Substitutions in an antibody Fv directed at an AlpA family phage regulatory protein

The target is an AlpA family phage regulatory protein from Thermodesulfobacteriota.

Target sequence: MQKQKQHQPTEAPPSPSPPATVNPKSLLRLPQVLELIPVSRSAWWAGVKSGLYPAPVKLSANVTCWRASDILEITEGSRHE

Starting Fv, with the heavy and light chains each numbered sequentially: VH: EVQLQQPGPVLVKPGPSVKISCKASGFTSTSSATHWVKQSHGKSLEWIGLVYLNDGKTYYNQQFKGKATLTVDTSSSTAYMDLNSLTSEDSAVYYCTRYIYGPHRKEVWGTGTTVTVSS VL: QIVLTQSPALMAASPGEKVTITCSVSSSIDTLFLHWYQQKSETSPKPWIYGASNLASGVPVRFSGSGSGTSYSLTISSMEAEDAATYYCQQLYENPLTFGGGTKLEIK

Computed backbone of the complex, before any changes:
């Protein structure tokens, strides 16, 4: 069950729907991260501050991203366990 | 194989400072935090703080602000903890730890550095 | 600050006994942020259970973790001599990150 706060709730019934293929060299903004790792925004930031989750990358002074490769490592472990 | 290497035991006098290294090897990413943890003899573990190797961002336990300073040398993959104004209360084993993100979510611990502050 | 209170502080169990160690958290936290460590004499702590219920690599399946909110536990379904150690819980929800006082588990 995703804990992500969605602005557009999905109405589709649950069916096998793996995450969209993500280029490991790309950068992800927080909404994309939370689609892959379904926790609240506050839990995500608590995890970053506590070292549970990877450090962000600043694309610019006002744009915070995460390396897709780091996020995909987390999701791959969750899927296989 | 991933490792966190720490120096062996150190014996120091009260007053000066000591700088303890934590050299990472075998890690494929610099995005995880390196934590520092204190364990006084016969006591529980105390979190000192963390530093991210990639940008040096730090978060401290307020009780250790002013006592500990966490830094990194990204080029050598080494985190450092500087303990100042040493007293006998600082005698402890100090560990560094770091996550490996992946299928098993492995947490790696250094072997620890015993600091003994004796008068 | 979030205080973790472990109970009991010291216990002993015979081989084959079920062991339960508790960790009481002073305010509710998300289970993702509750970890357990095993520490044997003269060694560094070893990750044991992460996210309240997930076994770290190499941990025997006789161990399990459970709980939510303010109450968490580590259970050994059948005690073995090698399980004698000190166990610590840790929360990573709020700065400062904190550990419990530990539970020393001895073999009878």
């Amino acid at each position: 069950m995703q804990k992500q706060k969605q602005h557009q709730p999905t109405e589709a019934p649950p069916s096998p729907s793996p995450p969209a293929t993500v280029n490991p060299k790309s950068l992800l903004r927080l909404p994309q991260v939370l689609e892959l790792i379904p926790v609240s925004r506050s839990a995500w930031w608590a995890g970053v501050k506590s070292g549970l989750y990877p450090a962000p990358v600043k694309l610019s002074a006002n744009v915070t991203c995460w390396r897709a490769s780091d996020i995909l490592e987390i999701t791959e472990g969750s899927r296989h366990e | 194989e991933v490792q966190l290497q720490q120096p062996g035991p150190v014996l120091v006098k009260p007053g000066p400072s000591v700088k303890i290294s934590c050299k990472a090897s075998g890690f494929t990413s610099t995005s995880s935090a390196t934590h520092w943890v204190k364990q006084s003899h016969g006591k529980s573990l105390e979190w000192i703080g963390l530093v991210y190797l990639n940008d040096g961002k730090t978060y401290y336990n307020q009780q250790f602000k002013g006592k500990a300073t966490l830094t990194v040398d990204t080029s050598s993959s080494t985190a450092y903890m500087d303990l100042n104004s040493l007293t006998s209360e600082d005698s402890a084993v100090y560990y560094c730890t770091r996550y490996i993100y992946g299928p098993h979510r492995k947490e790696v611990w250094g072997t620890g550095t015993t600091v003994t502050v004796s008068s | 600050q979030i205080v973790l209170t472990q109970s009991p502080a010291l216990m002993a169990a015979s081989p084959g006994e079920k062991v339960t160690i508790t960790c009481s958290v002073s305010s509710s936290i998300d289970t993702l942020f509750l970890h357990w460590y095993q520490q044997k004499s003269e060694t560094s702590p070893k990750p044991w259970i992460y996210g309240a219920s997930n076994l770290a690599s190499g941990v025997p399946v006789r161990f399990s973790g459970s709980g939510s909110g303010t109450s968490y536990s580590l259970t050994i379904s059948s005690m073995e001599a090698e399980d004698a150690a000190t166990y610590y819980c840790q929360q990573l929800y709020e700065n400062p990150l904190t550990f419990g006082g530990g539970t020393k588990l001895e073999i009878k």

All structures and changes in binding described here are computational predictions, and none has been checked by experiment.

1. Heavy R105L, in CDR-H3, comes out ahead of the starting Fv in the prediction. The arginine only grazes target L52, Y53 and I74, and the leucine grazes L52 alone, so no new contact accounts for the gain. Removing a charge beside this largely nonpolar patch may help. The mutant becomes the baseline.

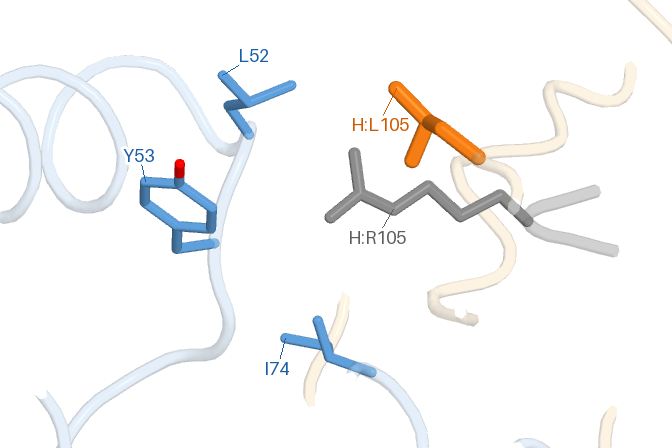
Heavy R105L near target L52, Y53 and I74, with the old side chain in gray, the new one in orange and target residues in blue. Here and below, any dashes link polar atoms that lie close in one sampled model; the description keeps to bonds found in a majority of the models.

2. Light L92Y, in CDR-L3, is computed to be strongly unfavorable. Both residues hydrogen-bond to target S50 through their backbone, and the tyrosine also packs against target S50 and L52. The added contacts do not explain the loss, although the larger, more polar ring may fit this site poorly. Leucine stays.

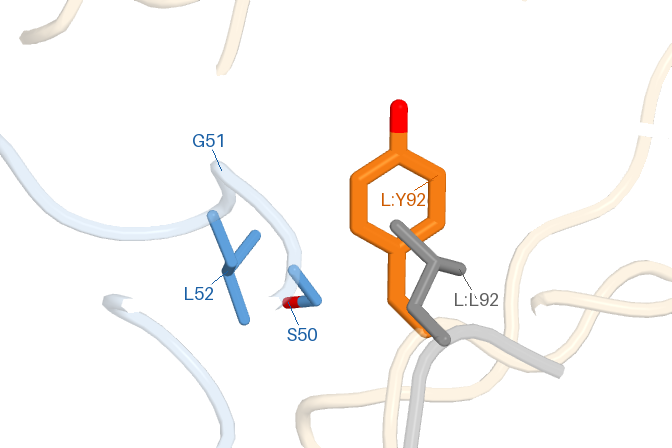
Light L92Y with target S50, G51 and L52.

3. Heavy Y101V, in CDR-H3, falls far behind the baseline in the prediction and is dropped. The tyrosine lies against target L52, Y53, P54 and I74 and hydrogen-bonds to the backbone of target G51 and Y53. The valine mutant cannot be placed reliably on the target, plausibly because a short aliphatic side chain cannot supply this combination of broad packing and polar bonding.

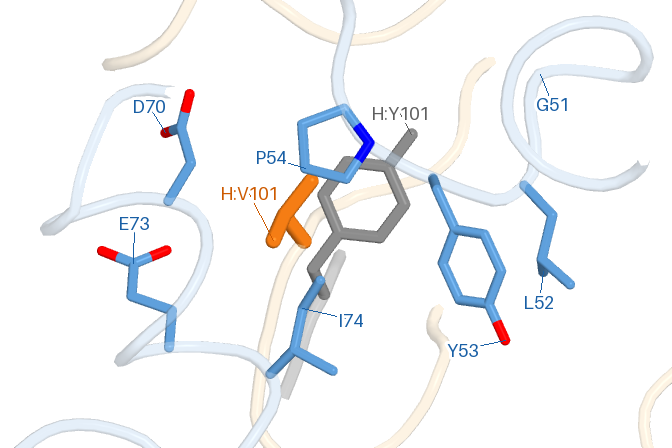
Heavy Y101V among target G51, L52, Y53, P54, D70, E73 and I74.

4. Light L32D, in CDR-L1, is inferior by the score and is not kept. Leucine and aspartate alike only skim target V39, L52 and Y53, so the contacts do not distinguish them. A possible cause is the cost of holding a carboxylate near a hydrophobic surface.

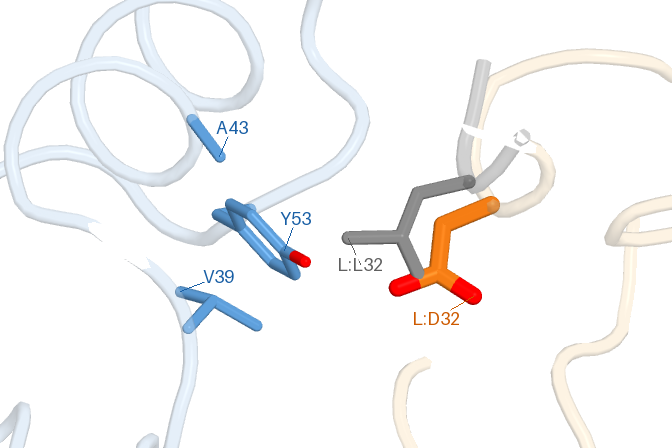
Light L32D beside target V39, A43 and Y53.

5. The prediction puts heavy G102I, in CDR-H3, behind the baseline. Glycine has only marginal contact with target E73 and I74, whereas isoleucine packs against E73. Nearby, heavy Y99 loses its packing on target G51, and heavy Y101 stops packing on target L52 and shifts a hydrogen bond from the backbone of target G51 to that of L52. Glycine is retained, and may permit a loop shape that seats these tyrosines better.

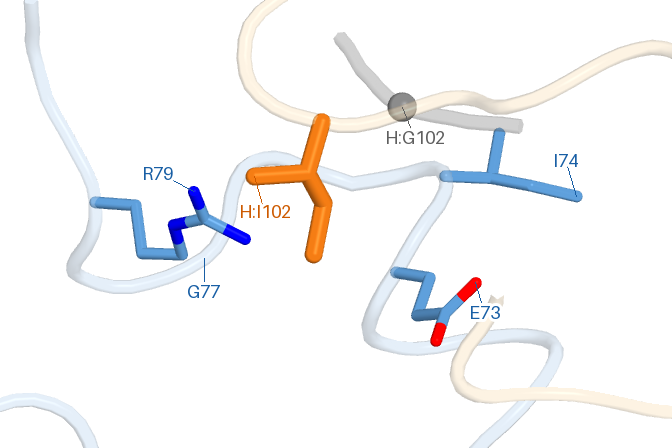
Heavy G102I with target E73, I74, G77 and R79.

6. Light L92S is far inferior by the score and is set aside. The baseline leucine makes a backbone hydrogen bond to target S50, while the mutant yields no dependable model of the complex. Since tyrosine also fares poorly, this CDR-L3 position may need a medium-sized hydrophobic side chain to support the loop.

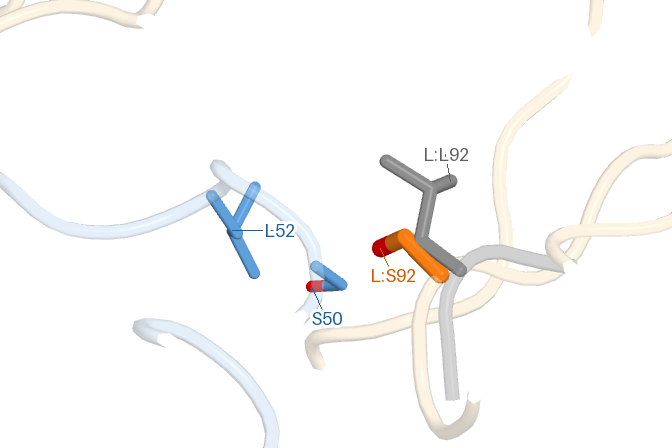
Light L92S near target S50 and L52.

7. Heavy Y99W, in CDR-H3, is computed to be highly unfavorable. The tyrosine rests on target G51 and L52, but with tryptophan the binding arrangement is too uncertain to assign contacts. The indole may be too large for the space next to these residues. The baseline is unchanged.

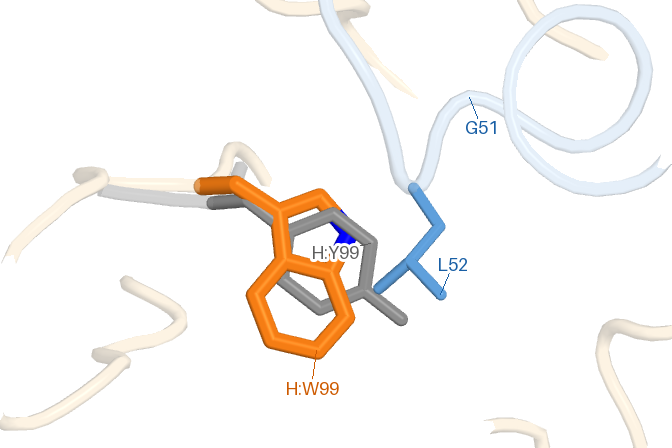
Heavy Y99W beside target G51 and L52.

8. Heavy Y52W, in CDR-H2, is superior by the score. The tyrosine hydrogen-bonds to the backbone of target V48 and Y53 and packs against target A55. Tryptophan gives up those bonds but spreads over target G51, P54 and A55, suggesting that a broad ring on these small residues more than repays the loss. The substitution joins heavy R105L in the baseline.

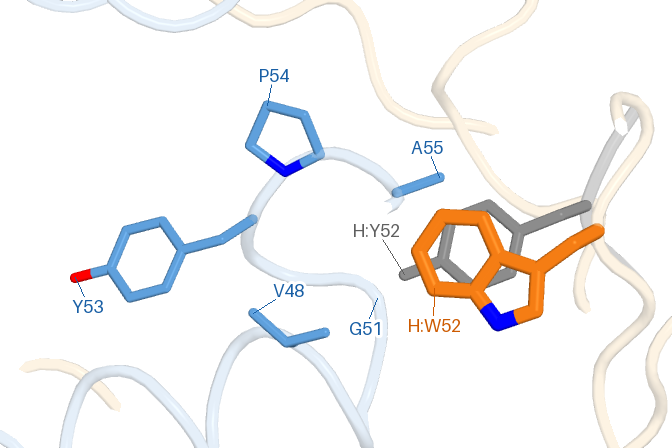
Heavy Y52W with target V48, G51, Y53, P54 and A55.

9. Heavy Y101H comes out far behind in the prediction and is discarded. Histidine keeps the tyrosine's packing against target Y53 and P54 but not against L52 or I74, and it hydrogen-bonds to the target backbone at G51 and L52 instead of G51 and Y53. Heavy L105 now packs against target L52, apparently without compensating. The smaller, more polar ring probably covers too little of this hydrophobic patch.

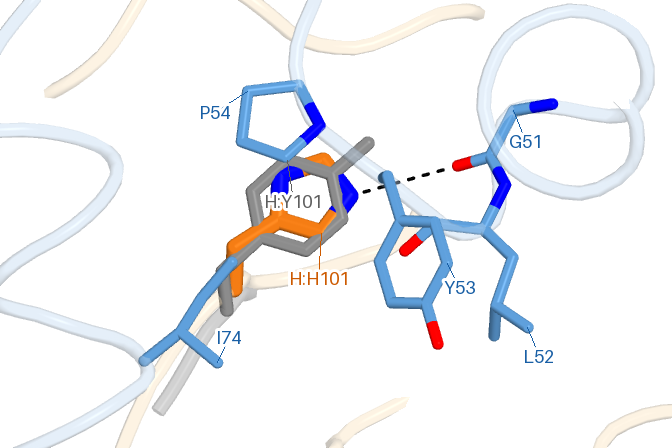
Heavy Y101H among target G51, L52, Y53, P54 and I74.

10. Heavy Y101V, now made in the baseline carrying heavy W52, is again computed to be strongly unfavorable. Valine contacts target L52 and Y53 but lacks the tyrosine's hydrogen bonds and its reach to target P54 and I74. Packing is also lost between heavy L50 and target S50, heavy Y99 and target G51, and heavy P103 and target G77, although heavy S29 gains a hydrogen bond to target D70. The tyrosine, which stays, appears to help seat the wider interface.

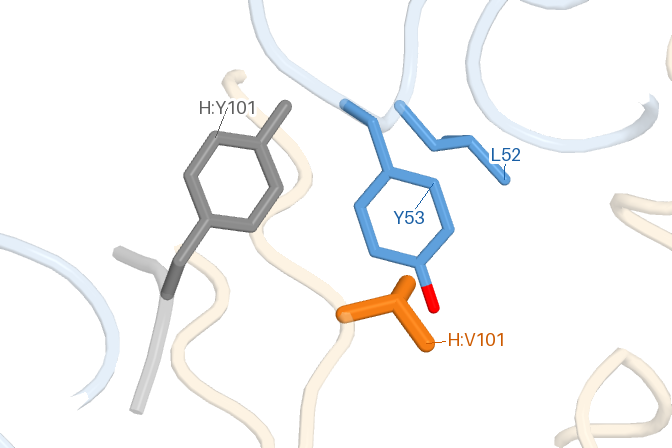
Heavy Y101V with target L52 and Y53, the previous Fv overlaid on the mutant's pose.

11. Heavy T58A, in CDR-H2, is computed to be favorable. Neither threonine nor alanine makes a persistent contact with the target, so the contacts offer no explanation; an indirect effect on the loop is possible. The baseline now carries heavy Y52W, T58A and R105L.

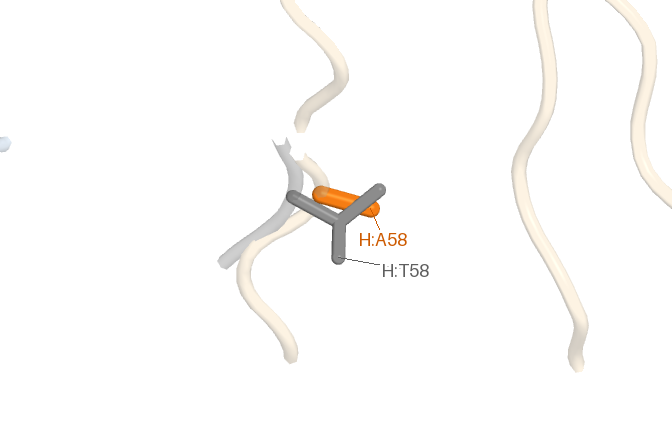
Heavy T58A, with no target residue near enough to be drawn.

12. Light Y93V, in CDR-L3, comes out about level with the baseline in the prediction. The tyrosine packs against A46 in a target helix, which valine only brushes. This contact therefore seems to contribute little. The substitution is not carried forward.

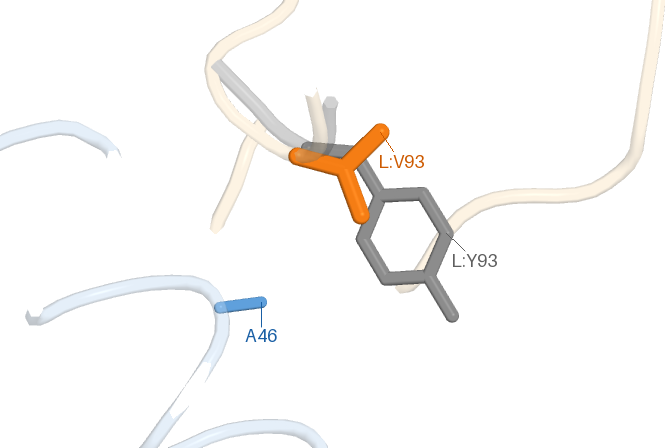
Light Y93V next to target A46.

13. By the score, heavy L50V in CDR-H2 is inferior to the baseline. Leucine packs against target S50, whereas valine has no lasting target contact, and heavy W52 also loses its packing on target P54. The shorter side chain probably cannot span the gap to the target, and leucine is kept.

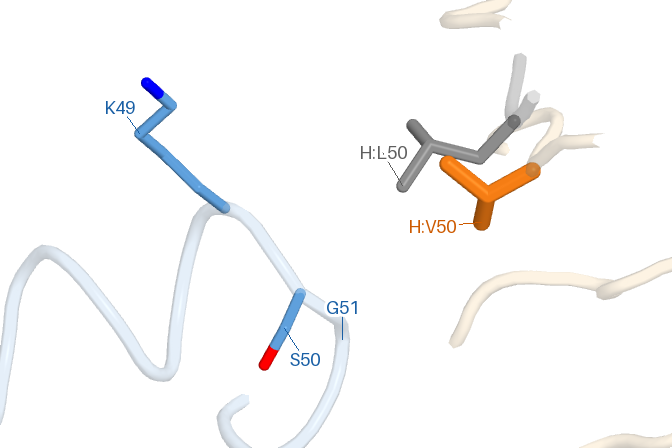
Heavy L50V with target K49, S50 and G51.

14. Heavy S31Y, in CDR-H1, lands far behind in the prediction and is not adopted. The backbone-to-backbone hydrogen bond with target A55 survives, but the serine's bond to target D70 gives way to packing against target A55, V57 and R67. Heavy S29 picks up a bond to target D70, while heavy Y101 loses its bond to the backbone of target G51. A small polar residue seems to suit this site better than a ring whose bulk may shift the Fv.

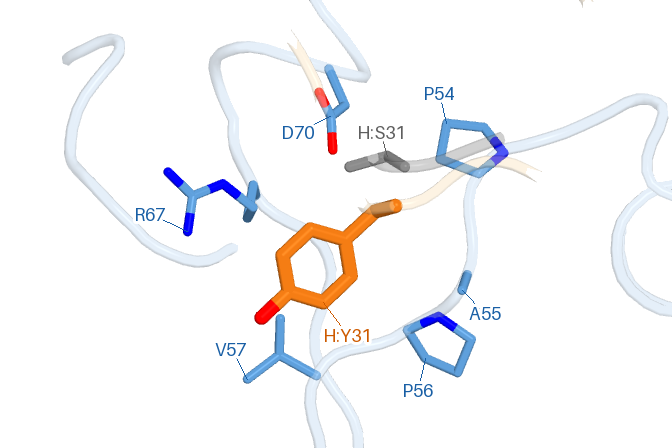
Heavy S31Y among target P54, A55, P56, V57, R67 and D70.

15. Light F33V, in CDR-L1, is far inferior by the score. Phenylalanine covers A43, A46 and G47 on a target helix together with target L52, while valine retains only a glancing contact with L52. New packing of light D30 on target A43 and light L92 on target S50 does not make up the difference. The small residues on this helix face likely offer a good seat for a flat ring, and phenylalanine remains.

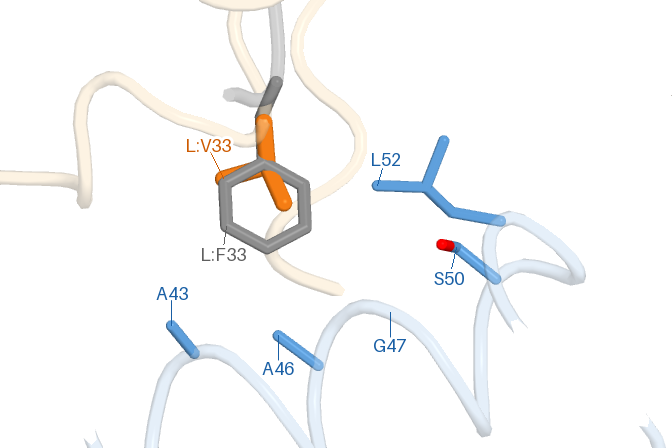
Light F33V with target A43, A46, G47, S50 and L52.

16. Light L92S, repeated in the baseline that includes heavy W52 and A58, is computed to be unfavorable and is left out. Serine preserves the leucine's backbone hydrogen bond to target S50, but heavy H35 loses its bond to the backbone of that same residue. This fits an indirect role for leucine in shaping the site where both chains meet target S50.

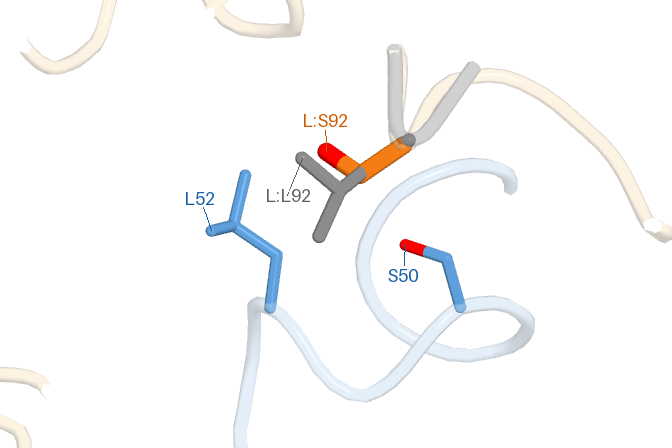
Light L92S alongside target S50 and L52.

17. Heavy L50F is computed to be roughly neutral. Phenylalanine extends the leucine's packing on target S50 to K49 and G51. Heavy A33 gains packing on target G51, heavy S29 bonds to target D70, and heavy H35 moves its hydrogen bond from the backbone of target S50 to that of G51. However, target G51 loses its packing with heavy Y99 and its bond with heavy Y101. Gains and losses appear to cancel, and the baseline keeps leucine.

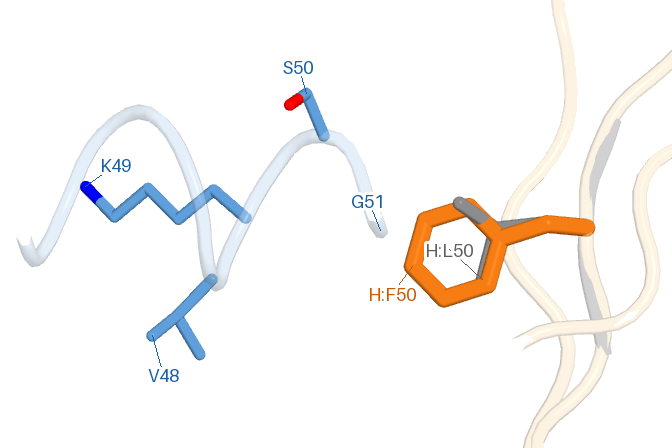
Heavy L50F with target V48, K49, S50 and G51, the previous Fv overlaid on the mutant's pose.

The best design overall carries heavy Y52W, T58A and R105L with an unchanged light chain. It comes out far ahead of the starting Fv in the prediction, and its interface is modelled with moderate confidence.

Final Fv: VH: EVQLQQPGPVLVKPGPSVKISCKASGFTSTSSATHWVKQSHGKSLEWIGLVWLNDGKAYYNQQFKGKATLTVDTSSSTAYMDLNSLTSEDSAVYYCTRYIYGPHLKEVWGTGTTVTVSS VL: QIVLTQSPALMAASPGEKVTITCSVSSSIDTLFLHWYQQKSETSPKPWIYGASNLASGVPVRFSGSGSGTSYSLTISSMEAEDAATYYCQQLYENPLTFGGGTKLEIK

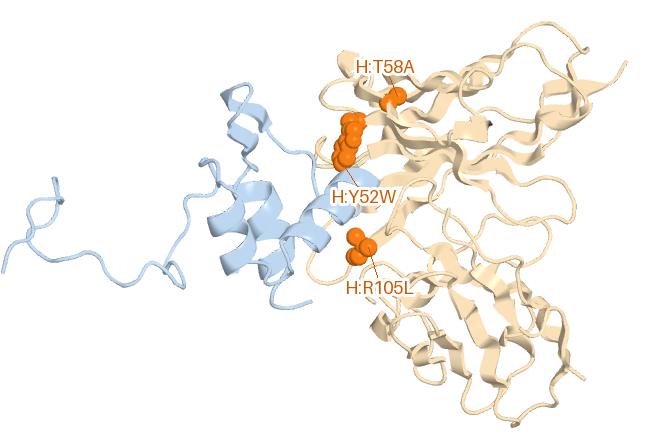
The final complex, with the target in pale blue, the Fv in pale orange and the side chains that differ from the start as orange spheres.

The predictions favor a binder that surrounds the target's S50 to A55 stretch with aromatic side chains and hydrogen bonds to its backbone. Tyrosine is preferred at heavy 101, where it bonds to that loop and reaches target I74, and at heavy 99, over target G51 and L52. Tryptophan is preferred at heavy 52, across target G51, P54 and A55, and phenylalanine at light 33, against the neighboring helix. Around target S50, the favored arrangement has a hydrogen bond from heavy H35, leucine at light 92, and leucine or phenylalanine at heavy 50. Small residues suit heavy 31, where serine bonds to target D70, and heavy 102, where glycine may preserve the loop's shape. Leucine at heavy 105 and alanine at heavy 58 are favored despite little or no contact, and light 93 tolerates valine.

The predictions disfavor shrinking heavy Y101, heavy L50 or light F33, enlarging heavy S31, Y99 or G102, replacing light L92 with serine or tyrosine, and placing aspartate at light 32 beside the target's nonpolar surface. Added packing alone is a poor guide to predicted binding, particularly when it disturbs the contacts of heavy Y99 and Y101 with the target loop.